Substitutions in a minibinder directed at an EF-Tu-like domain

A phenylalanine in a loop of the target marked one side of the binding site, where it lay against a helix of a 92-residue minibinder. The target was a translation elongation factor EF-Tu-like domain-containing protein from the unclassified Parcubacteria group, possibly represented here by a single domain. All structures and binding outcomes were computed, and nothing was measured in the laboratory.

Target sequence: MNHQAEFEIQDVFYIEGRGVVVAGKLLSGELKPGMGTEINGKTSGVKSIEVFNRKADALRAGESAGILLSDVKKEDVSRGTILSF

Starting binder sequence: EARVRISPENYPLTEDELRALKDLGENSPDYPIVFIMVAYEGDIYMRVAGASTEEEVRELMEAFVREVVPDVELDVSVDANGDYVVDLTPAQ

A model of the two together, with the target as the first chain:
């Protein structure tokens, strides 16, 4: 892994039909769909990055987005947490 | 404080309106919006600091949304997760 992305969670939403979305800001690096993070010892993957009414192919430092995460429960993520990818 | 989602289902907002609301929520000292983002298909997700009841959320959201879209009616409800859902419809 030659890149590291850090995403600060500002809120967490569970959206019926979609799943768990972590809303927040990328503090460093670049985030793309398919990248993984570890939550409670399990890998959660980025299913989509949602930026301003569209799905984005990448998120860069300084940008805010909703990140749809796989394989995670709403209670396993919380506001104020920084996710490393 | 409260988690709030503005639903586009009955009043799809234009891209310009969505951007105006996001900018307003991020930059205006008049609205205690801690966090705001525009998600896929125009859902707006927020955390607001100055409201914790349905009536407080309704009052705040009426003021906030109508700054950009003055001709809307707002219906506020609470979902099973305790999140507030704001449904917009055209004012007749």
């Amino acid at each position: 892994m030659n890149h590291q992305a850090e995403f600060e969670i500002q809120d967490v939403f569970y959206i019926e039909g979609r799943g768990v979305v972590v809303a927040g800001k990328l503090l460093s690096g670049e985030l793309k769909p398919g990248m993984g993070t570890e939550i409670n010892g399990k890998t959660s993957g980025v299913k989509s990055i949602e930026v301003f009414n569209r799905k984005a192919d990448a998120l860069r430092a300084g940008e805010s987005a909703g990140i749809l995460l796989s394989d995670v429960k709403k209670e396993d993520v919380s506001r104020g947490t920084i996710l490393s990818f | 404080e409260a988690r709030v989602r503005i639903s586009p289902e009955n009043y799809p907002l234009t891209e310009d309106e969505l951007r105006a609301l996001k900018d307003l929520g991020e930059n205006s000292p008049d609205y205690p919006i801690v966090f705001i983002m525009v998600a896929y298909e125009g859902d707006i997700y927020m955390r607001v600091a100055g409201a914790s009841t349905e009536e407080e959320v309704r009052e705040l959201m009426e003021a906030f949304v109508r700054e950009v879209v003055p001709d809307v009616e707002l219906d506020v409800s609470v979902d099973a997760n305790g999140d507030y859902v704001v449904d917009l419809t055209p004012a007749q």

In the starting model, that phenylalanine, target F52, met binder E15, L18, R19 and K22 from the first helix and V38 from the second strand. The binder's main chain from V38 to G42 formed hydrogen bonds with target E50, F52 and N53. Elsewhere, the binder's strands covered a surface that included target D11, F13, I15 and A23, with the basic R18, K74 and R79 nearby. In each round, a script made a substitution in the best design so far, the incumbent, and the variant was compared with it.

The first round, V4→I in the binder's first strand, weakened the modelled interaction. Valine had only grazed target F13, and isoleucine made no consistent contact with the target. So marginal a contact did little to explain the loss, and the starting design remained the incumbent.

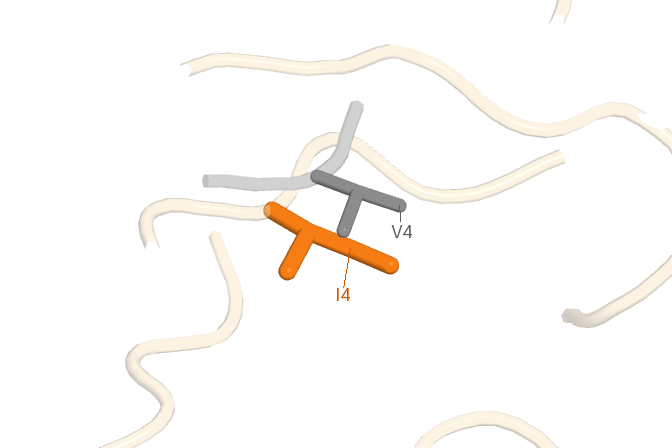
Binder V4→I, with the old side chain in gray and the new in orange; target residues, blue in the close-ups, are too distant to appear here. Dashes in these pictures mark polar contacts in a single prediction; the discussion ignores those that don't recur across predictions.

R19→K, in the first helix, also gave a weaker predicted interaction. Both side chains rested against target F52, and both carried a positive charge. The flat guanidinium group of arginine may have suited the aromatic ring better than the amine of lysine, although the contacts did not distinguish them.

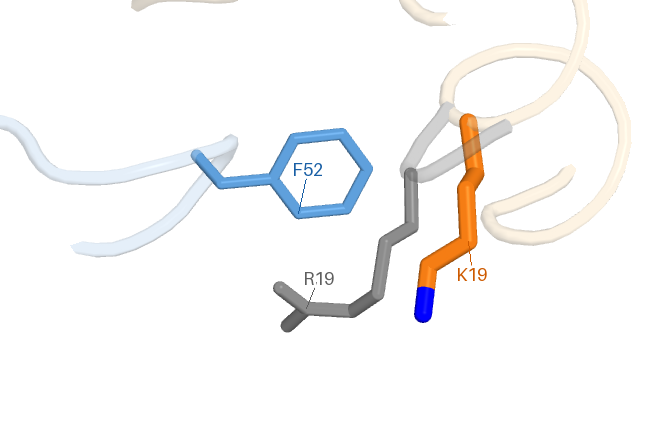
Binder R19→K beside target F52.

With F35→S in the second strand, the modelled interaction became weaker. The phenylalanine had lain against target Q10 and A23, whereas serine formed a hydrogen bond with target D11. Other contacts shifted too: binder M37 reached target F13, but the salt bridge from binder E1 to target R79 and the main-chain bond from binder E41 to target N53 disappeared. A small polar group apparently could not replace the packing of the ring.

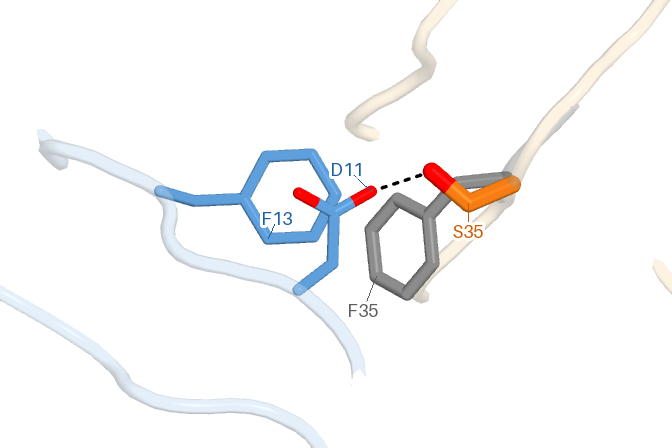
Binder F35→S with target D11 and F13, the old binder superimposed on the new pose.

At the binder's amino terminus, E1→A reduced the predicted strength of the interaction. Glutamate had formed a salt bridge with target R79, and alanine found no lasting partner. A new contact between binder Y40 and target R18 did not appear to compensate for the lost charge pair.

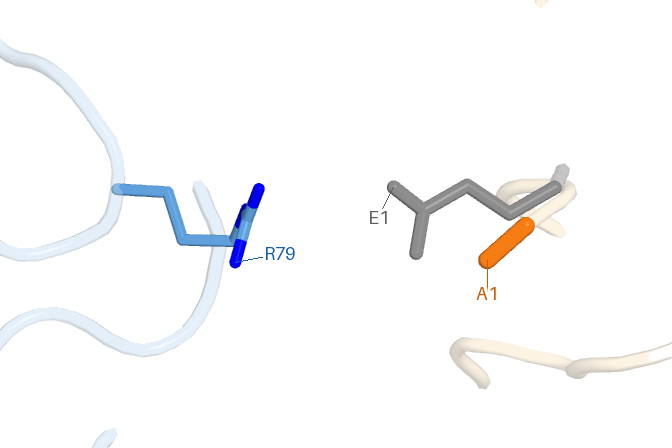
Binder E1→A beside target R79.

In the fifth round, R3→Y in the first strand strengthened the modelled interaction. Arginine had contacted target D11 and F13, but had also placed its positive charge near target K74. Tyrosine kept that packing and formed a hydrogen bond with D11, while binder F35 and M37 gained contacts with target D11 and F13, respectively. Relief of charge repulsion, together with a closer fit, probably accounted for the gain. This variant became the incumbent.

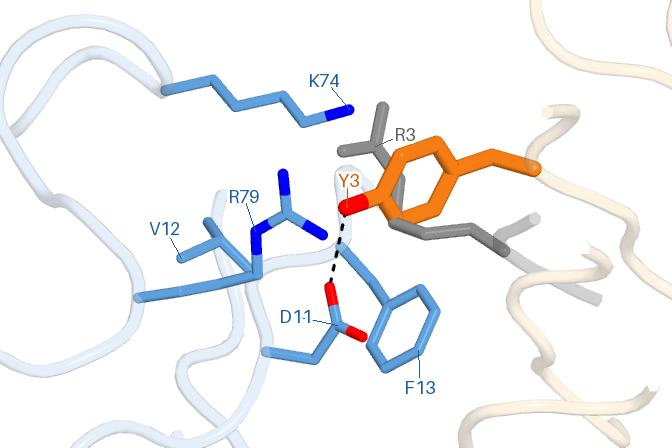
Binder R3→Y among target D11, V12, F13, K74 and R79.

The predicted interaction was far weaker after V38→S in the second strand. In the incumbent, valine sat against target F52 and N53 and shared a main-chain hydrogen bond with N53. Serine retained only a glancing contact with N53, and binder Y40 lost its contact with target R54. The branched, nonpolar valine, which favors strand conformations, may both have supplied packing and held the backbone in place.

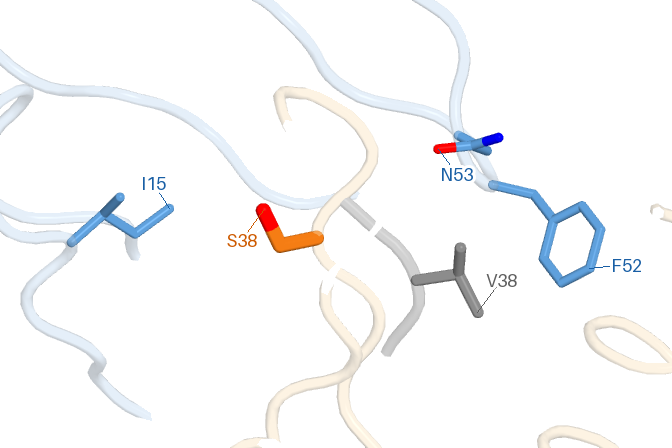
Binder V38→S with target I15, F52 and N53.

Y3→K weakened the modelled interaction, so tyrosine was kept. Lysine replaced the hydrogen bond to target D11 with a salt bridge, bonded to the backbone of target V12 and still touched F13, but binder M37 lost contact with target F13 and V21. As with the original arginine, a positive charge may have been poorly suited to the neighborhood of target K74 and R79, even with an acidic partner available.

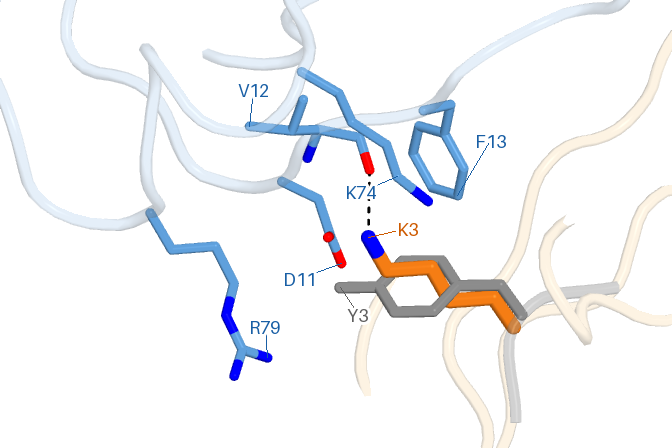
Binder Y3→K among target D11, V12, F13, K74 and R79.

In the loop between the binder's second and third strands, E41→Q led to a weaker predicted interaction. The main-chain hydrogen bond to target N53 gave way to a faint contact, and binder M37 parted from target F13. Because the lost bond belonged to the backbone, the change from acid to amide presumably acted indirectly, through loop position or electrostatics.

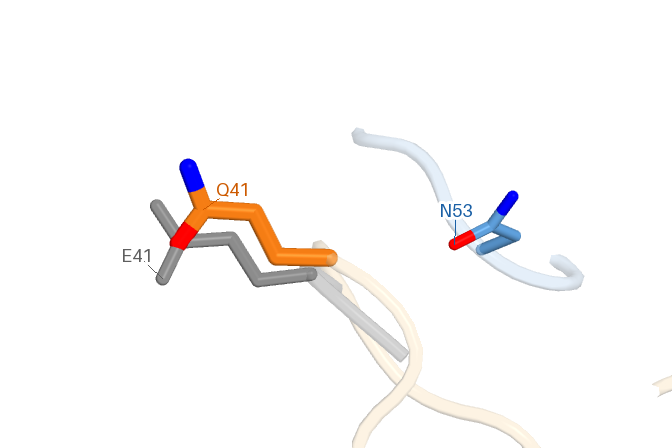
Binder E41→Q beside target N53.

The ninth round repeated E1→A, now in the design carrying Y3, and the modelled interaction again weakened. The salt bridge to target R79 was lost as before. Binder Y3 gained a hydrogen bond to that arginine, but a neutral partner seemed an insufficient replacement for the carboxylate.

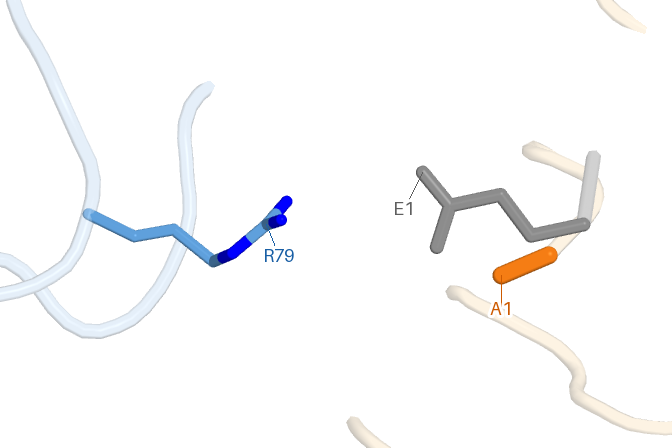
Binder E1→A with target R79.

Y40→P, in the loop after the second strand, made the predicted interaction weaker. Proline preserved the packing against target E50, R54 and K55, but lost the main-chain hydrogen bond to E50, consistent with its lack of an amide hydrogen. The backbone bonds from binder V38 and G42 to target N53 also disappeared. Packing alone, it appeared, could not make up for a disturbed main chain.

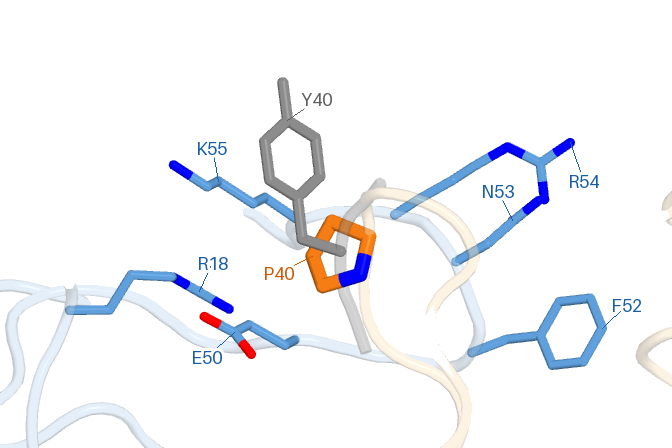
Binder Y40→P among target R18, E50, F52, N53, R54 and K55.

The modelled interaction also lost strength with E1→G. Like alanine, glycine gave up the salt bridge to target R79 and made no stable contact of its own. Binder N81 reached target Y14, while binder M37 left target F13. The agreement with both alanine rounds pointed to the missing negative charge as the common cause.

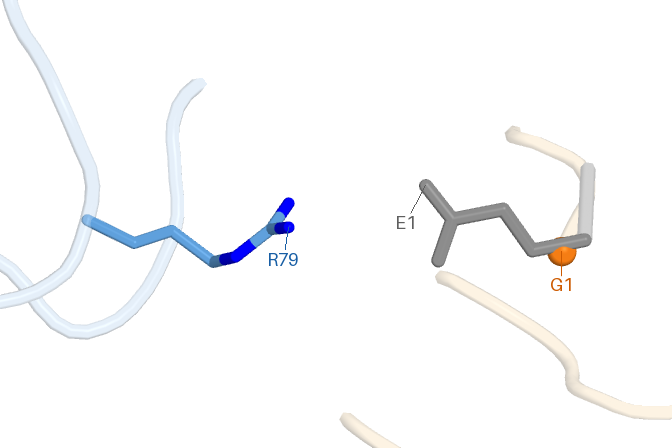
Binder E1→G beside target R79.

A weaker predicted interaction followed E41→Y. Tyrosine only brushed target N53, without the earlier backbone hydrogen bond, and binder F35 and M37 lost their contacts with target Q10 and F13, respectively. Since glutamine and tyrosine differ greatly in shape yet lost the same bond, the charge of glutamate may have helped to position this loop.

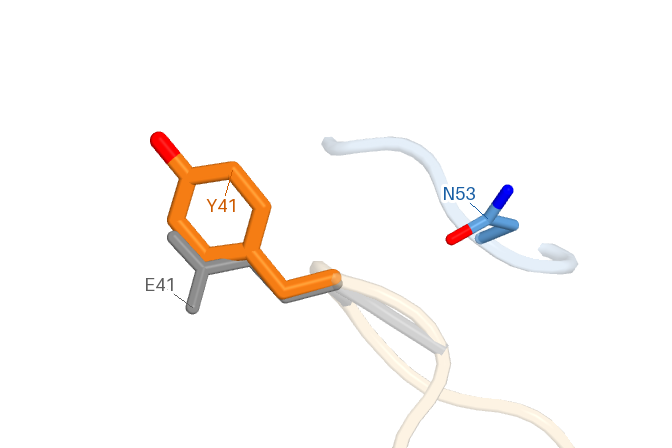
Binder E41→Y beside target N53.

M46→F, in the third strand, weakened the modelled interaction. Methionine and phenylalanine alike made only slight contact with target F13, so the interface offered no explanation. The incumbent still differed from the starting design only by R3→Y.

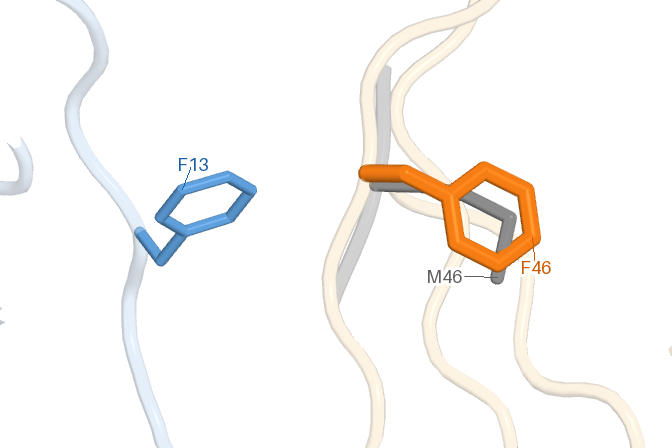
Binder M46→F beside target F13.

In the fourteenth round, Y45→L in the third strand made the modelled interaction far stronger. Tyrosine had lain against target F13 and I15, and leucine kept both while also reaching V21. Its compact, branched side chain probably fitted this hydrophobic patch better than a long ring with a polar tip.

The surrounding interface adjusted as well. Binder Y3 gained a hydrogen bond to target R79, binder R5 met target I15, and binder V38 formed a main-chain bond with target F52. Binder F35 lost target Q10, and binder M37 lost target F13 and V21, which suggested that the sheet had settled differently. The variant, carrying R3→Y/Y45→L, became the incumbent.

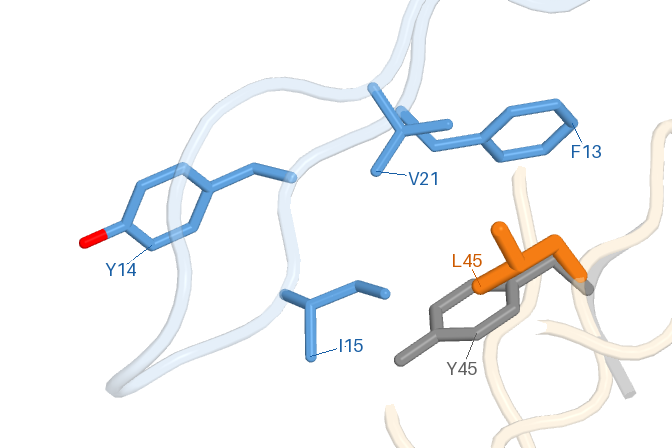
Binder Y45→L among target F13, Y14, I15 and V21.

G42→T, at the start of the third strand, left the predicted interaction far weaker. Glycine had bonded through its backbone to target N53, whereas threonine merely skimmed target R18. Binder L18 lost contact with target F52, and the main-chain bonds from binder V38 to target F52 and from binder Y40 to target R18 were broken. The turn probably lacked either the room or the conformational freedom for a branched side chain.

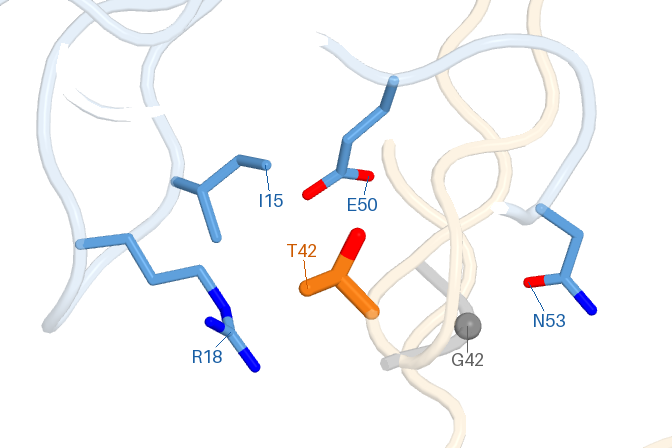
Binder G42→T with target I15, R18, E50 and N53.

The smaller substitution G42→A likewise weakened the modelled interaction greatly. The variant could not be placed reliably on the target, so what became of the bond to target N53 was unknown. That even a methyl group was so costly suggested a need for glycine itself, which can adopt backbone angles unfavorable to other residues.

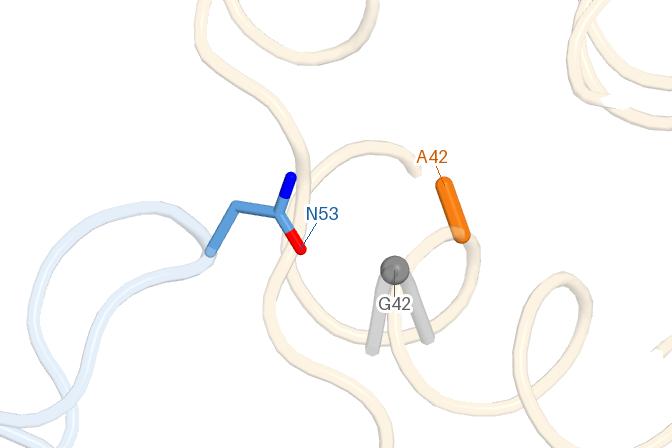
Binder G42→A beside target N53, the variant superimposed on the earlier design's pose.

After Y3→Q, the predicted interaction was essentially unchanged, and the incumbent was retained. Glutamine kept the contact with target F13 but exchanged the hydrogen bonds to target D11 and R79 for bonds to K74 and the backbone of V12. An aromatic ring therefore seemed dispensable. What tyrosine and glutamine shared, in contrast to arginine and lysine, was hydrogen bonding without a positive charge.

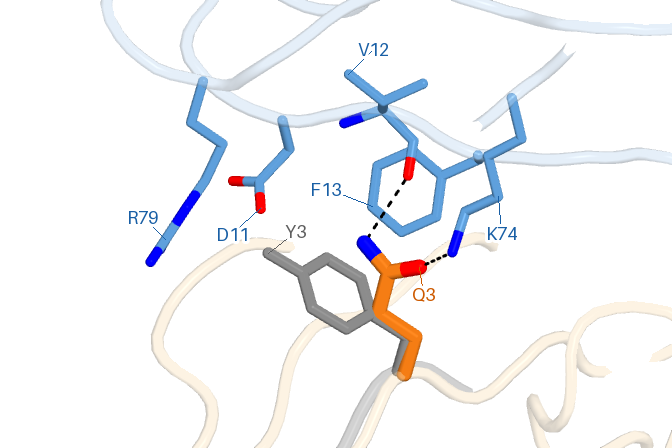
Binder Y3→Q among target D11, V12, F13, K74 and R79.

Y40→Q left the modelled interaction about as strong as before and was not carried forward. Glutamine preserved the backbone bond to target E50 and the packing against E50, R54 and K55. It formed a hydrogen bond with target R18 in place of tyrosine's packing and main-chain bond there. Binder Y3 lost its packing against target D11, and binder E41 its bond to target N53, without evident net cost. Set beside the proline result, this suggested that the backbone at position 40 mattered more than the ring.

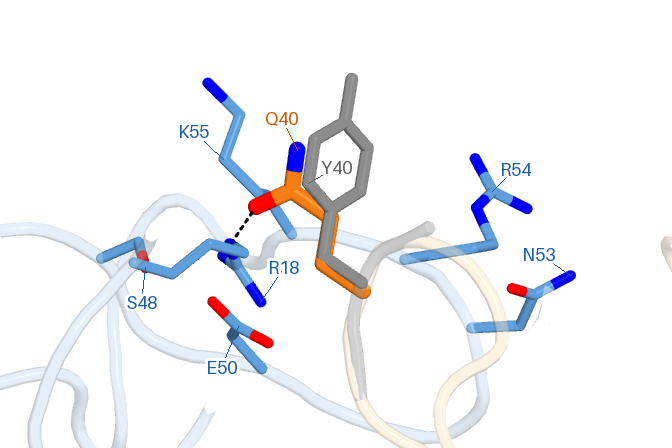
Binder Y40→Q among target R18, S48, E50, N53, R54 and K55.

With R5→Y in the first strand, the predicted interaction grew weaker. Either side chain contacted target I15. Binder Y40 lost its backbone bond to target R18, while binder D43 gained a salt bridge to R18 and binder A39 a main-chain bond with target N53. These mixed changes did not clearly explain the outcome, and arginine was kept.

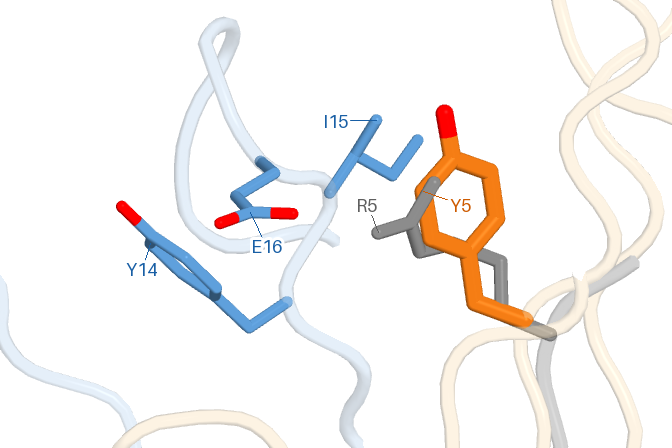
Binder R5→Y with target Y14, I15 and E16.

The best design overall carried R3→Y/Y45→L. Its interface was predicted with confidence, and its modelled interaction was far stronger than that of the starting design.

Final binder sequence: EAYVRISPENYPLTEDELRALKDLGENSPDYPIVFIMVAYEGDILMRVAGASTEEEVRELMEAFVREVVPDVELDVSVDANGDYVVDLTPAQ

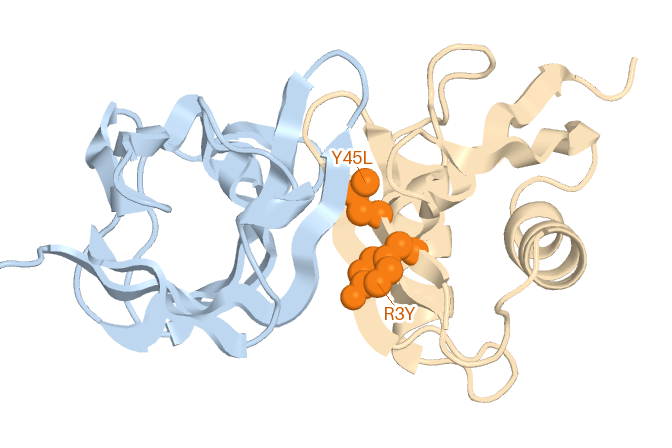
The final complex, with the target in pale blue, the binder in pale orange and the side chains changed by R3→Y/Y45→L as orange spheres.

Taken together, the predictions favored a binder that fitted the target's hydrophobic strand surface while complementing the charges around it. Leucine was much preferred to tyrosine at binder position 45, against target F13, I15 and V21, and phenylalanine to serine at position 35. Binder position 3 was best served by a neutral hydrogen-bonding residue, either tyrosine or glutamine, and position 1 by a glutamate paired with target R79.

Around target F52 and N53, the predictions favored preserving the binder's main-chain geometry, with valine at position 38, glutamate at 41 and glycine at 42, while position 40 accepted tyrosine or glutamine. Binder V4, R5, R19 and M46 were each preferred to the one alternative tried, for reasons the contacts left open. The changes to avoid in these models were a positive charge at position 3, loss of the acid at 1 or 41, proline at 40 and, most of all, serine at 38 or even a small side chain at 42.